# A nanobody against the helical face of a YlbF family regulator

The target is a YlbF family regulator from the PVC group of bacteria, and the sequence shown may be one domain of it. Its site is largely helical, with aliphatic and aromatic side chains lying among glutamines and charged residues.

Target sequence: MNTASVDAVIMTKTLELCTTLVAQPGFSDIGGKIDTFMNDPSARALYDKVIEAQERLAAQQEQGQDISETDFAFFEAQRDNLMSNPVAFNFLEAQHAMHEIRENINKYVAKTFEIGRVPTEADFEGCGDSCESCGGH

Starting nanobody (VHH): QVQLVESGGGLVQAGGSLRLSCAASGIRLSFYSLAWYRQDPGKQRALVARIEWLPGIDYDDSVKGRFTISRDNAKNTVHLQMNSLKPEDTAVYYCNALLKSLGLNYWGQGTQVTVSS

The predicted pose of the binder on its target:
């Protein structure tokens, strides 16, 4: 690979990133919680009930209907049941942790394309001089 | 007719606190993803904090430890407690409610937060 293209070099670094991700102490813990959930039919049923209940309310909203108080009470009860199930709760936290990891990586990549240089922590602060979200300087 | 109405913005000295509130009508916030965004002139709105309808709270790194998002499903409101305010926190803040499965995305009118040194 002595004459590696920009694409080949970028791919090499991307694979190094993936290697680092799977090596993180918390990464296998995320996978374990997801696997435990996928192998627990009662936790999955609770999750499905909450999702279906939320979708029923969403459909009522989209159609301009008044929200059914019965459906709303059912949704809130099922959400409480889901939150009280340890396997389901751990799955929800694992999904959130995975989202956080992905978003942290994506924000640096996205900022790089936005500003055309390697971001620093200052590029993500609110109103600093180098902050894109504080307006144009 | 969906309406999100922010309140609690204003002028405050650096180091001070503000509590932003957003009240909704025409929707039940309890099954929505709720967020506060900020906007600077000429920029896209940037996420400040998000609270999911299932477990999940996200903060922009610049506000972690200083801001707290919360929801009150019974009152149909979402709040942003803003502590240890800095001049850099000066912006227009928007309440957002998102129902991702249907692409329903609602915004408030915005409330100005100004932090003087």
């Amino acid at each position: 690979m002595n004459t590696a293209s920009v694409d080949a070099v970028i791919m090499t670094k991307t694979l190094e990133l993936c290697t680092t991700l799977v090596a993180q102490p918390g990464f296998s813990d995320i996978g374990g919680k997801i696997d435990t959930f996928m192998n627990d039919p009662s936790a999955r049923a609770l999750y499905d009930k909450v999702i279906e209940a939320q979708e029923r309310l969403a459909a009522q909203q989209e159609q301009g209907q008044d929200i059914s108080e019965t459906d709303f009470a059912f949704f809130e009860a099922q959400r409480d049941n889901l939150m009280s199930n340890p396997v389901a709760f751990n799955f929800l936290e694992a999904q959130h942790a995975m989202h956080e990891i992905r978003e942290n990586i994506n924000k640096y990549v996205a900022k790089t394309f936005e500003i055309g240089r390697v971001p620093t922590e200052a590029d993500f602060e609110g109103c600093g001089d180098s902050c894109e979200s504080c307006g144009g300087h | 007719q969906v309406q999100l109405v922010e309140s609690g913005g204003g002028l405050v000295q650096a180091g001070g606190s503000l509590r932003l509130s957003c009240a909704a009508s025409g929707i039940r916030l309890s099954f929505y993803s709720l967020a506060w965004y900020r906007q600077d002139p000429g920029k896209q709105r940037a996420l400040v904090a998000r609270i999911e309808w299932l477990p999940g709270i996200d903060y922009d790194d610049s506000v972690k430890g200083r801001f707290t998002i919360s929801r009150d499903n019974a009152k149909n409101t979402v709040h942003l407690q803003m502590n240890s305010l800095k001049p850099e926190d000066t912006a227009v803040y928007y309440c957002n409610a998102l129902l991702k499965s249907l692409g329903l995305n609602y915004w408030g009118q915005g409330t100005q937060v100004t932090v003087s040194s």

All structures here are predicted, and each effect comes from a computed assessment of the interface, not a measurement. Residues are numbered sequentially along each chain, without an antibody numbering scheme. Each design is made from, and compared with, the best one so far, called the reference.

## The CDR2 and CDR3 flanks

The first design combines I57D in CDR2 with L104Y in CDR3 and is predicted to weaken binding greatly. In the reference, the backbone of binder Ile57 hydrogen-bonds to target His96, while binder Leu104 only grazes target Gln61. The variant cannot be placed reliably on the target, and the effects of the new charge and the larger ring cannot be separated.

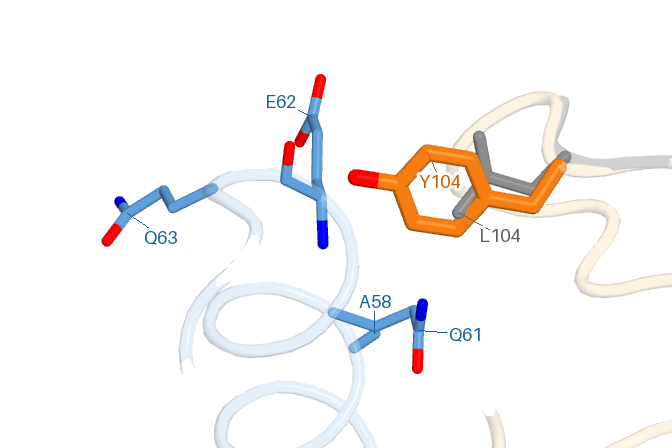
L104Y overlaid on the reference pose, with the old side chain gray, the new one orange, and target Ala58, Gln61, Glu62 and Gln63 blue. In every panel, a dashed line is a polar contact in that particular model; the discussion ignores those that don't recur across predictions.

## CDR1 and its surroundings

With R28H in CDR1, computed binding goes down. Binder Arg28 forms a salt bridge with target Glu69 and lies against target Phe72. The shorter, mostly neutral histidine keeps Phe72 and reaches target Ile67, but loses the salt bridge. The pose shifts and contacts change in all three CDRs, so the lost charge pair need not be the cause.

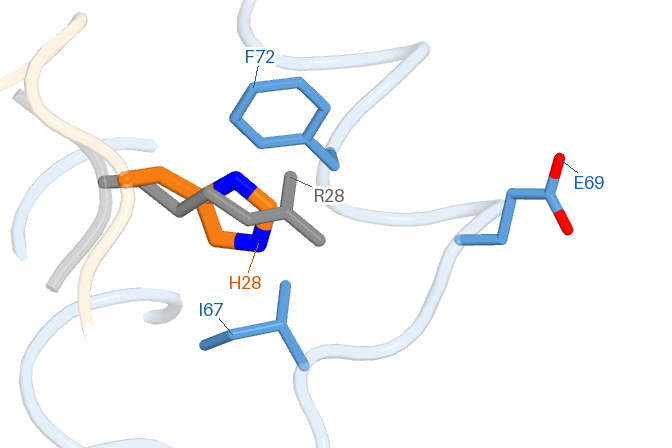
R28H beside target Ile67, Glu69 and Phe72.

F31N, also in CDR1, is strongly disfavored by the calculation. Binder Phe31 rests against target Gln54, Leu57 and Phe75, with a backbone hydrogen bond to Gln54. The asparagine variant has no dependable pose. A small polar amide is probably a poor cover for this largely nonpolar patch.

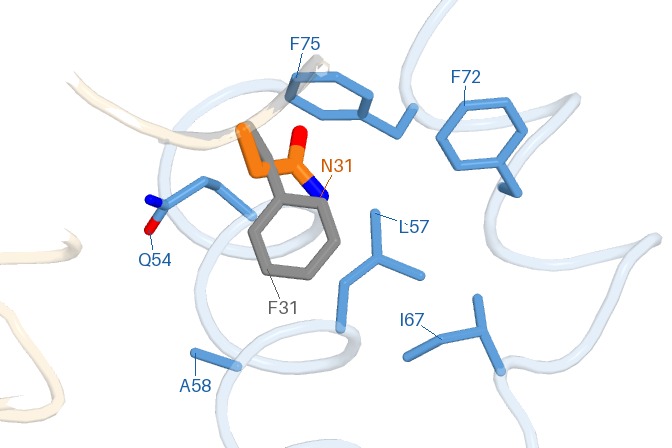
F31N overlaid on the reference pose, near target Gln54, Leu57, Phe72 and Phe75.

Together, I27V and R28K are predicted to destabilize the complex. In the reference, binder Ile27 touches target Gln61, next to the contacts of Arg28 with target Glu69 and Phe72. Both edits preserve chemical class, yet the arrangement of the chains becomes uncertain, leaving no new contacts to interpret.

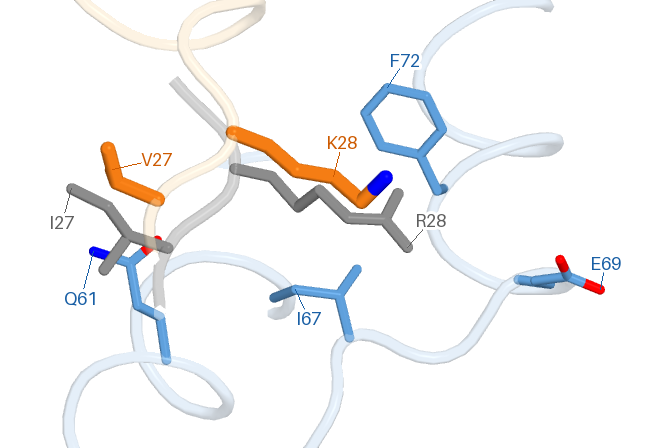
I27V and R28K with target Gln61, Ile67, Glu69 and Phe72.

R28K alone sends computed binding sharply down. Again no reliable pose emerges, so a positive charge is not enough to reproduce the arginine's fit against target Glu69 and Phe72. Lysine lacks the flat guanidinium group, which may matter in this setting. The contacts do not explain why the loss is milder alongside I27V.

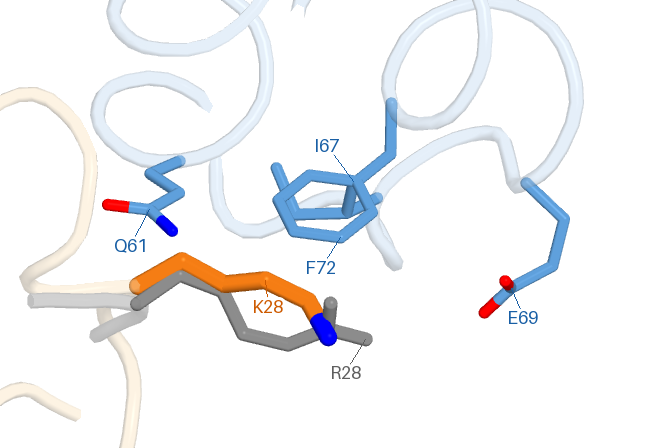
R28K with target Gln61, Ile67, Glu69 and Phe72.

In CDR3, L99P is predicted to destabilize the complex severely. Binder Leu99 contacts target Ala58, on the helix that CDR1 also meets, and the proline variant cannot be positioned with confidence. Proline removes a backbone NH and restricts the chain, so it may distort the loop as well as shorten the side chain's reach.

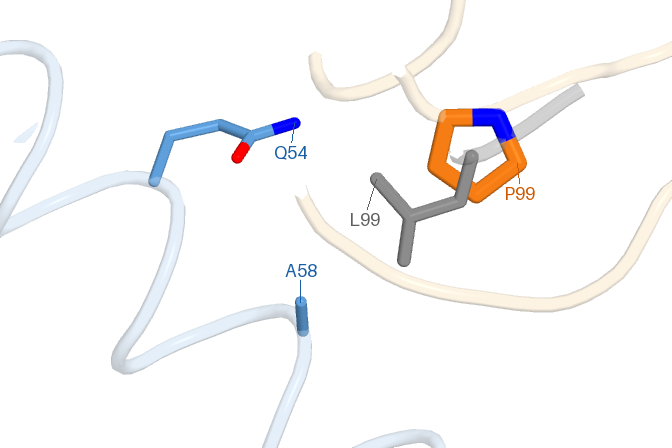
L99P overlaid on the reference pose, beside target Gln54 and Ala58.

F31L is predicted to strengthen binding. Binder Leu31 retains the backbone hydrogen bond to target Gln54 and the packing against Gln54, Leu57 and Phe75, and adds target Phe72. The pose shifts: binder Arg28 gains packing and a backbone hydrogen bond with target Gln61, and binder Leu54 reaches target Leu82, while binder Ser30, Leu99 and Leu102 give up some packing. A flexible hydrophobic side chain may fit this patch better than a rigid ring. This design becomes the reference.

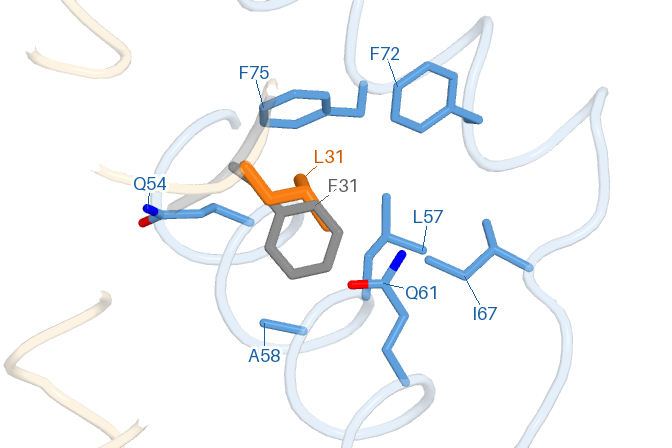
F31L among target Gln54, Leu57, Phe72 and Phe75.

Computed binding falls steeply with L31V. Leucine spans target Gln54, Leu57, Phe72 and Phe75, whereas valine yields no trustworthy pose. Valine is shorter and branches next to the backbone, so this position appears to need reach as well as nonpolar character.

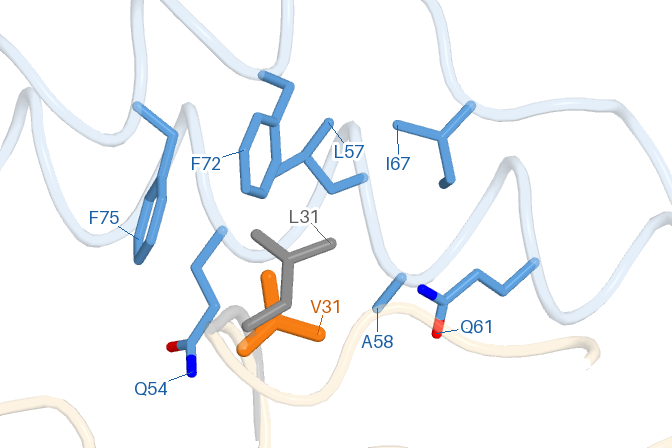
L31V among target Gln54, Leu57, Phe72 and Phe75.

## CDR2 and the adjoining edge of CDR1

The pairing of R28Y in CDR1 and W53F in CDR2 is favored by the calculation. Binder Tyr28 keeps the backbone hydrogen bond to target Gln61 and the contact with Phe72. It gains target Ile67 but gives up the Glu69 salt bridge and the packing against Gln61. Binder Phe53 holds the tryptophan's contacts with target Val50, Gln54, Phe75 and Arg79, losing Ile51. Both rings plausibly suit their nonpolar neighbors, but this design cannot divide the credit. Both edits pass into the reference.

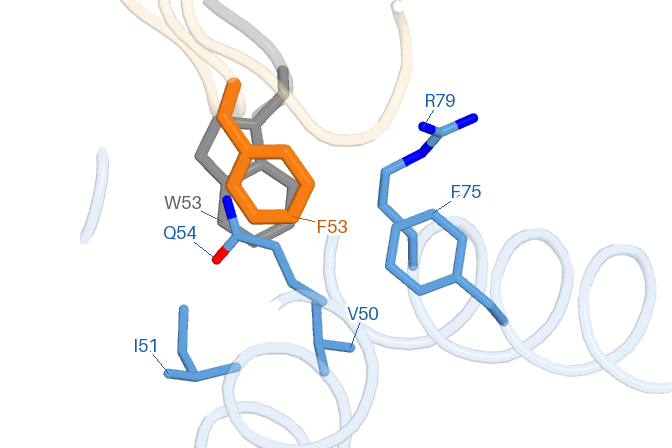
W53F with target Val50, Ile51, Gln54, Phe75 and Arg79.

F53V is predicted to weaken binding. Valine loses target Val50 and only brushes Gln54, Phe75 and Arg79, all of which the phenyl ring covers. Binder Ser30 gains a contact with target Phe72, but it does not compensate. The small side chain probably leaves this space underfilled.

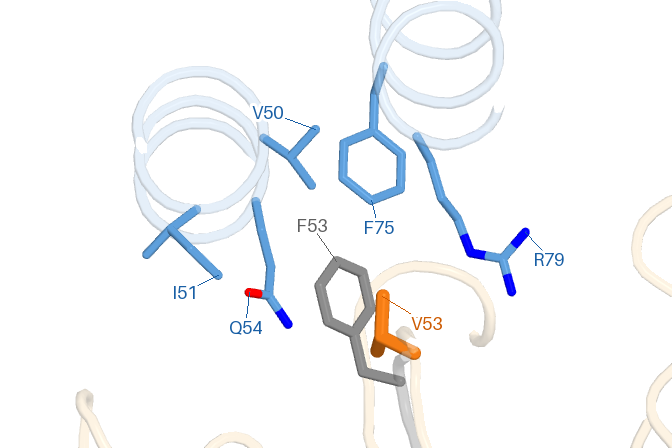
F53V with target Val50, Ile51, Gln54, Phe75 and Arg79.

The calculation heavily disfavors L54E. Binder Leu54 sits against target Leu82 and Leu92, and the glutamate variant has no well-defined placement. Although target Arg79 is nearby, the likely problem is the cost of stripping water from a carboxylate to set it among leucines.

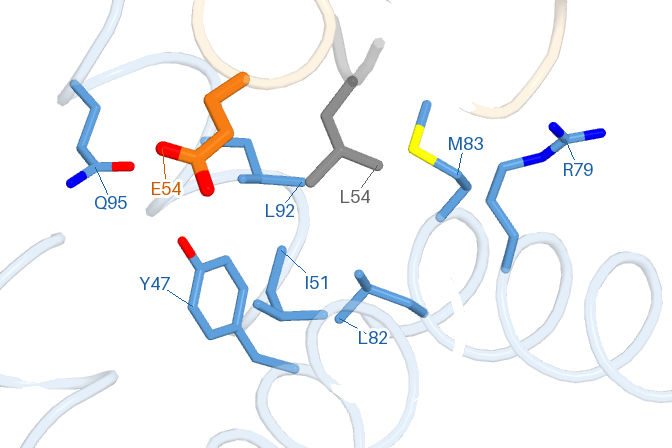
L54E overlaid on the reference pose, near target Arg79, Leu82, Met83 and Leu92.

P55V is predicted to stabilize the complex. Like proline, binder Val55 meets target Met83, Phe89 and Leu92, and it also reaches Glu93. As the pose shifts, binder Leu54 gains target Met83, while binder Tyr106 loses a hydrogen bond to target Glu62. A branched side chain on a less constrained backbone may let CDR2 settle more fully onto this hydrophobic surface. The reference now includes Val55.

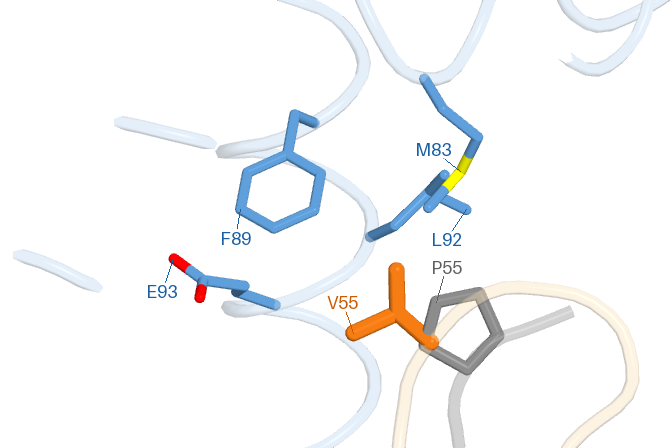
P55V against target Met83, Phe89, Leu92 and Glu93.

## Around the rim of the interface

Y28R with K100S leaves computed binding about the same. The restored binder Arg28 keeps the backbone hydrogen bond to target Gln61 and the contact with Phe72, but loses Ile67. At binder position 100 in CDR3, neither lysine nor serine engages the target steadily. Hydrogen bonds appear from binder Ser30 to target Glu76 and from binder Tyr106 to target Glu62, without net benefit, and the reference stands.

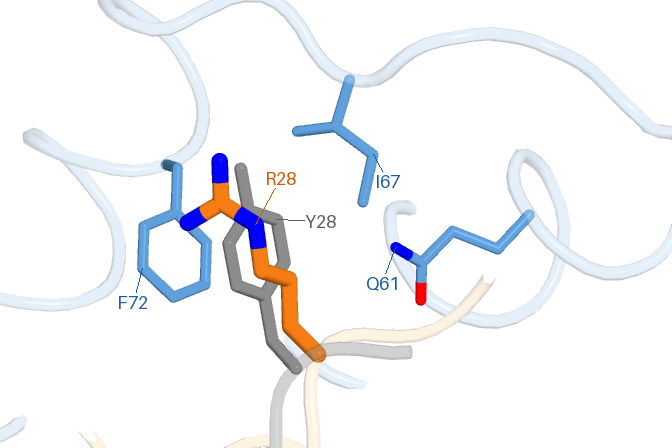
Y28R beside target Gln61, Ile67 and Phe72.

The calculation is essentially indifferent to I57T combined with L98D. Binder Ile57 now only skims target His96 and Glu100, and threonine makes a backbone hydrogen bond to His96 in a shifted pose. Binder position 98 in CDR3 has no lasting target contact before or after, which may be why a charge is tolerated there. Neither edit is kept.

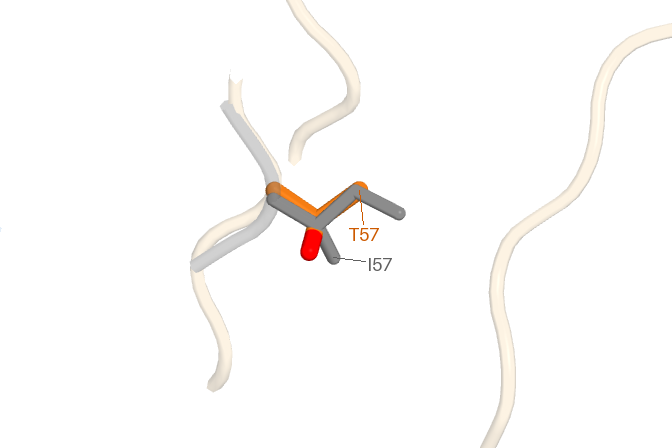
I57T, with no target residue close enough to be drawn.

On its own, Y28R is predicted to leave binding roughly unchanged. Arginine trades target Ile67 for the Glu69 salt bridge while retaining Gln61 and Phe72, and binder Leu31 regains target Phe72. Tyr28 stays in the reference. The tie hints that W53F supplies the earlier joint gain, although Val55 has changed the background since then.

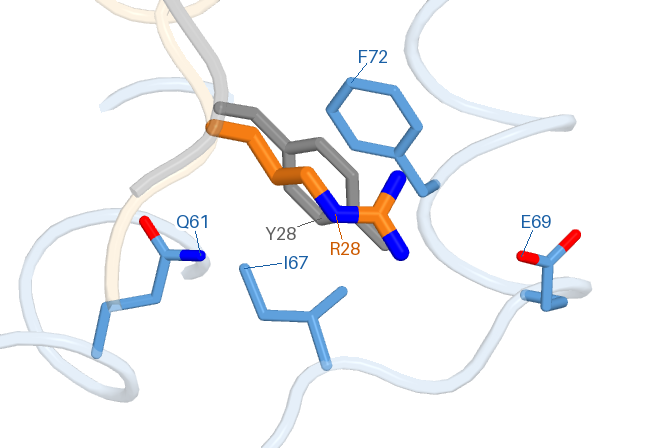
Y28R beside target Gln61, Ile67, Glu69 and Phe72.

Y28V is neither favored nor disfavored by the calculation. Valine preserves the backbone hydrogen bond to target Gln61 and the contact with Phe72, though it loses Ile67, and binder Ile27 slips off target Gln61. In this background, position 28 seems to need neither a ring nor a charge. The edit is not carried forward.

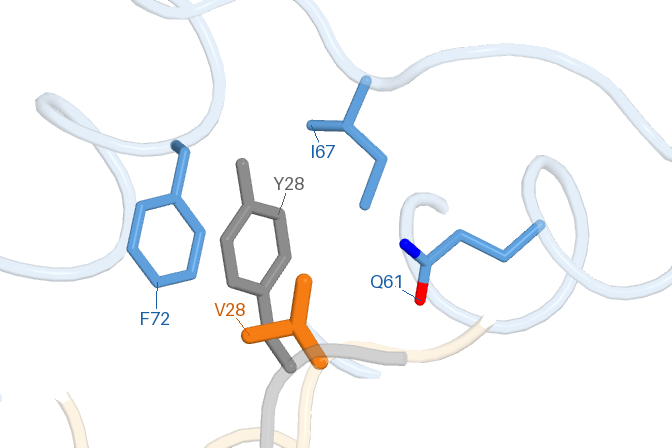
Y28V beside target Gln61, Ile67 and Phe72.

Y32W in CDR1 is predicted to weaken binding greatly. Binder Tyr32 makes only glancing contact with target Ala58, and the tryptophan variant has no reliable pose, so the contacts do not explain the loss. The larger indole might crowd the interface or disturb the loop that presents Leu31.

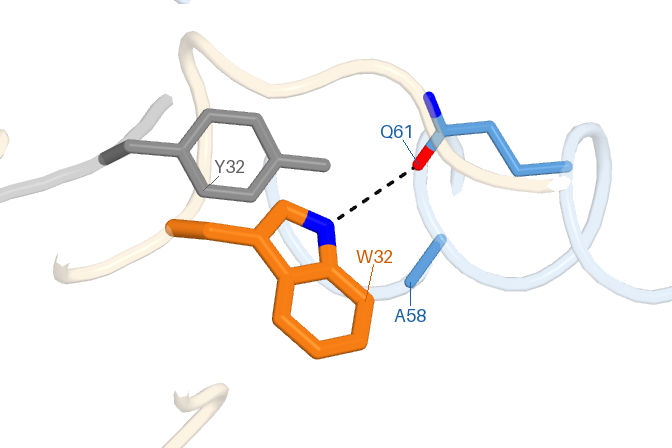
Y32W near target Ala58 and Gln61.

## The interface as a whole

The best design carries R28Y, F31L, W53F and P55V. It is predicted to bind far more strongly than the starting nanobody, and its interface is modelled with confidence.

Final sequence: QVQLVESGGGLVQAGGSLRLSCAASGIYLSLYSLAWYRQDPGKQRALVARIEFLVGIDYDDSVKGRFTISRDNAKNTVHLQMNSLKPEDTAVYYCNALLKSLGLNYWGQGTQVTVSS

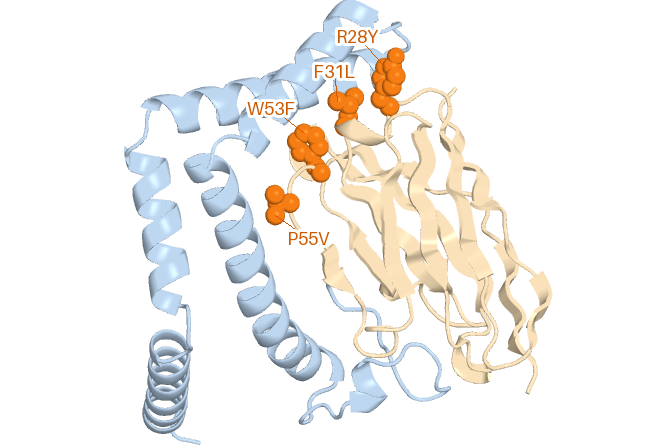
The final complex, with the target pale blue, the binder pale orange and the side chains that differ from the start as orange spheres.

The predictions favor a binder that covers the target's nonpolar patches with side chains of well-matched size. At binder position 31, leucine is preferred against target Leu57, Ala58 and Phe75, with a backbone hydrogen bond to Gln54. In CDR2, they favor an aromatic ring at 53 against target Val50, Gln54 and Phe75, followed by leucine at 54 and valine at 55 over target Leu82, Met83, Phe89 and Leu92. With these in place, binder position 28 accepts tyrosine, arginine or valine, each touching target Phe72 and making a backbone hydrogen bond to Gln61.

Other modelled contacts surround this core, though no edit tests them singly. Binder Asp58 and Ser101 hydrogen-bond to target His96 and Glu55, respectively. Binder Leu102 and Leu104 lie along the target helix from Glu55 to Glu62, and framework Asp40 and Lys43 meet the target's tail at Cys127.

The predictions argue against short or polar side chains at binder position 31, a small one at 53, a carboxylate at 54, tryptophan at 32 and proline at 99. In the starting background they also disfavor lysine or histidine at 28 and the pairing of I57D with L104Y. Overall, they favor a close hydrophobic fit in CDR1 and CDR2 over additional polar contacts at the rim.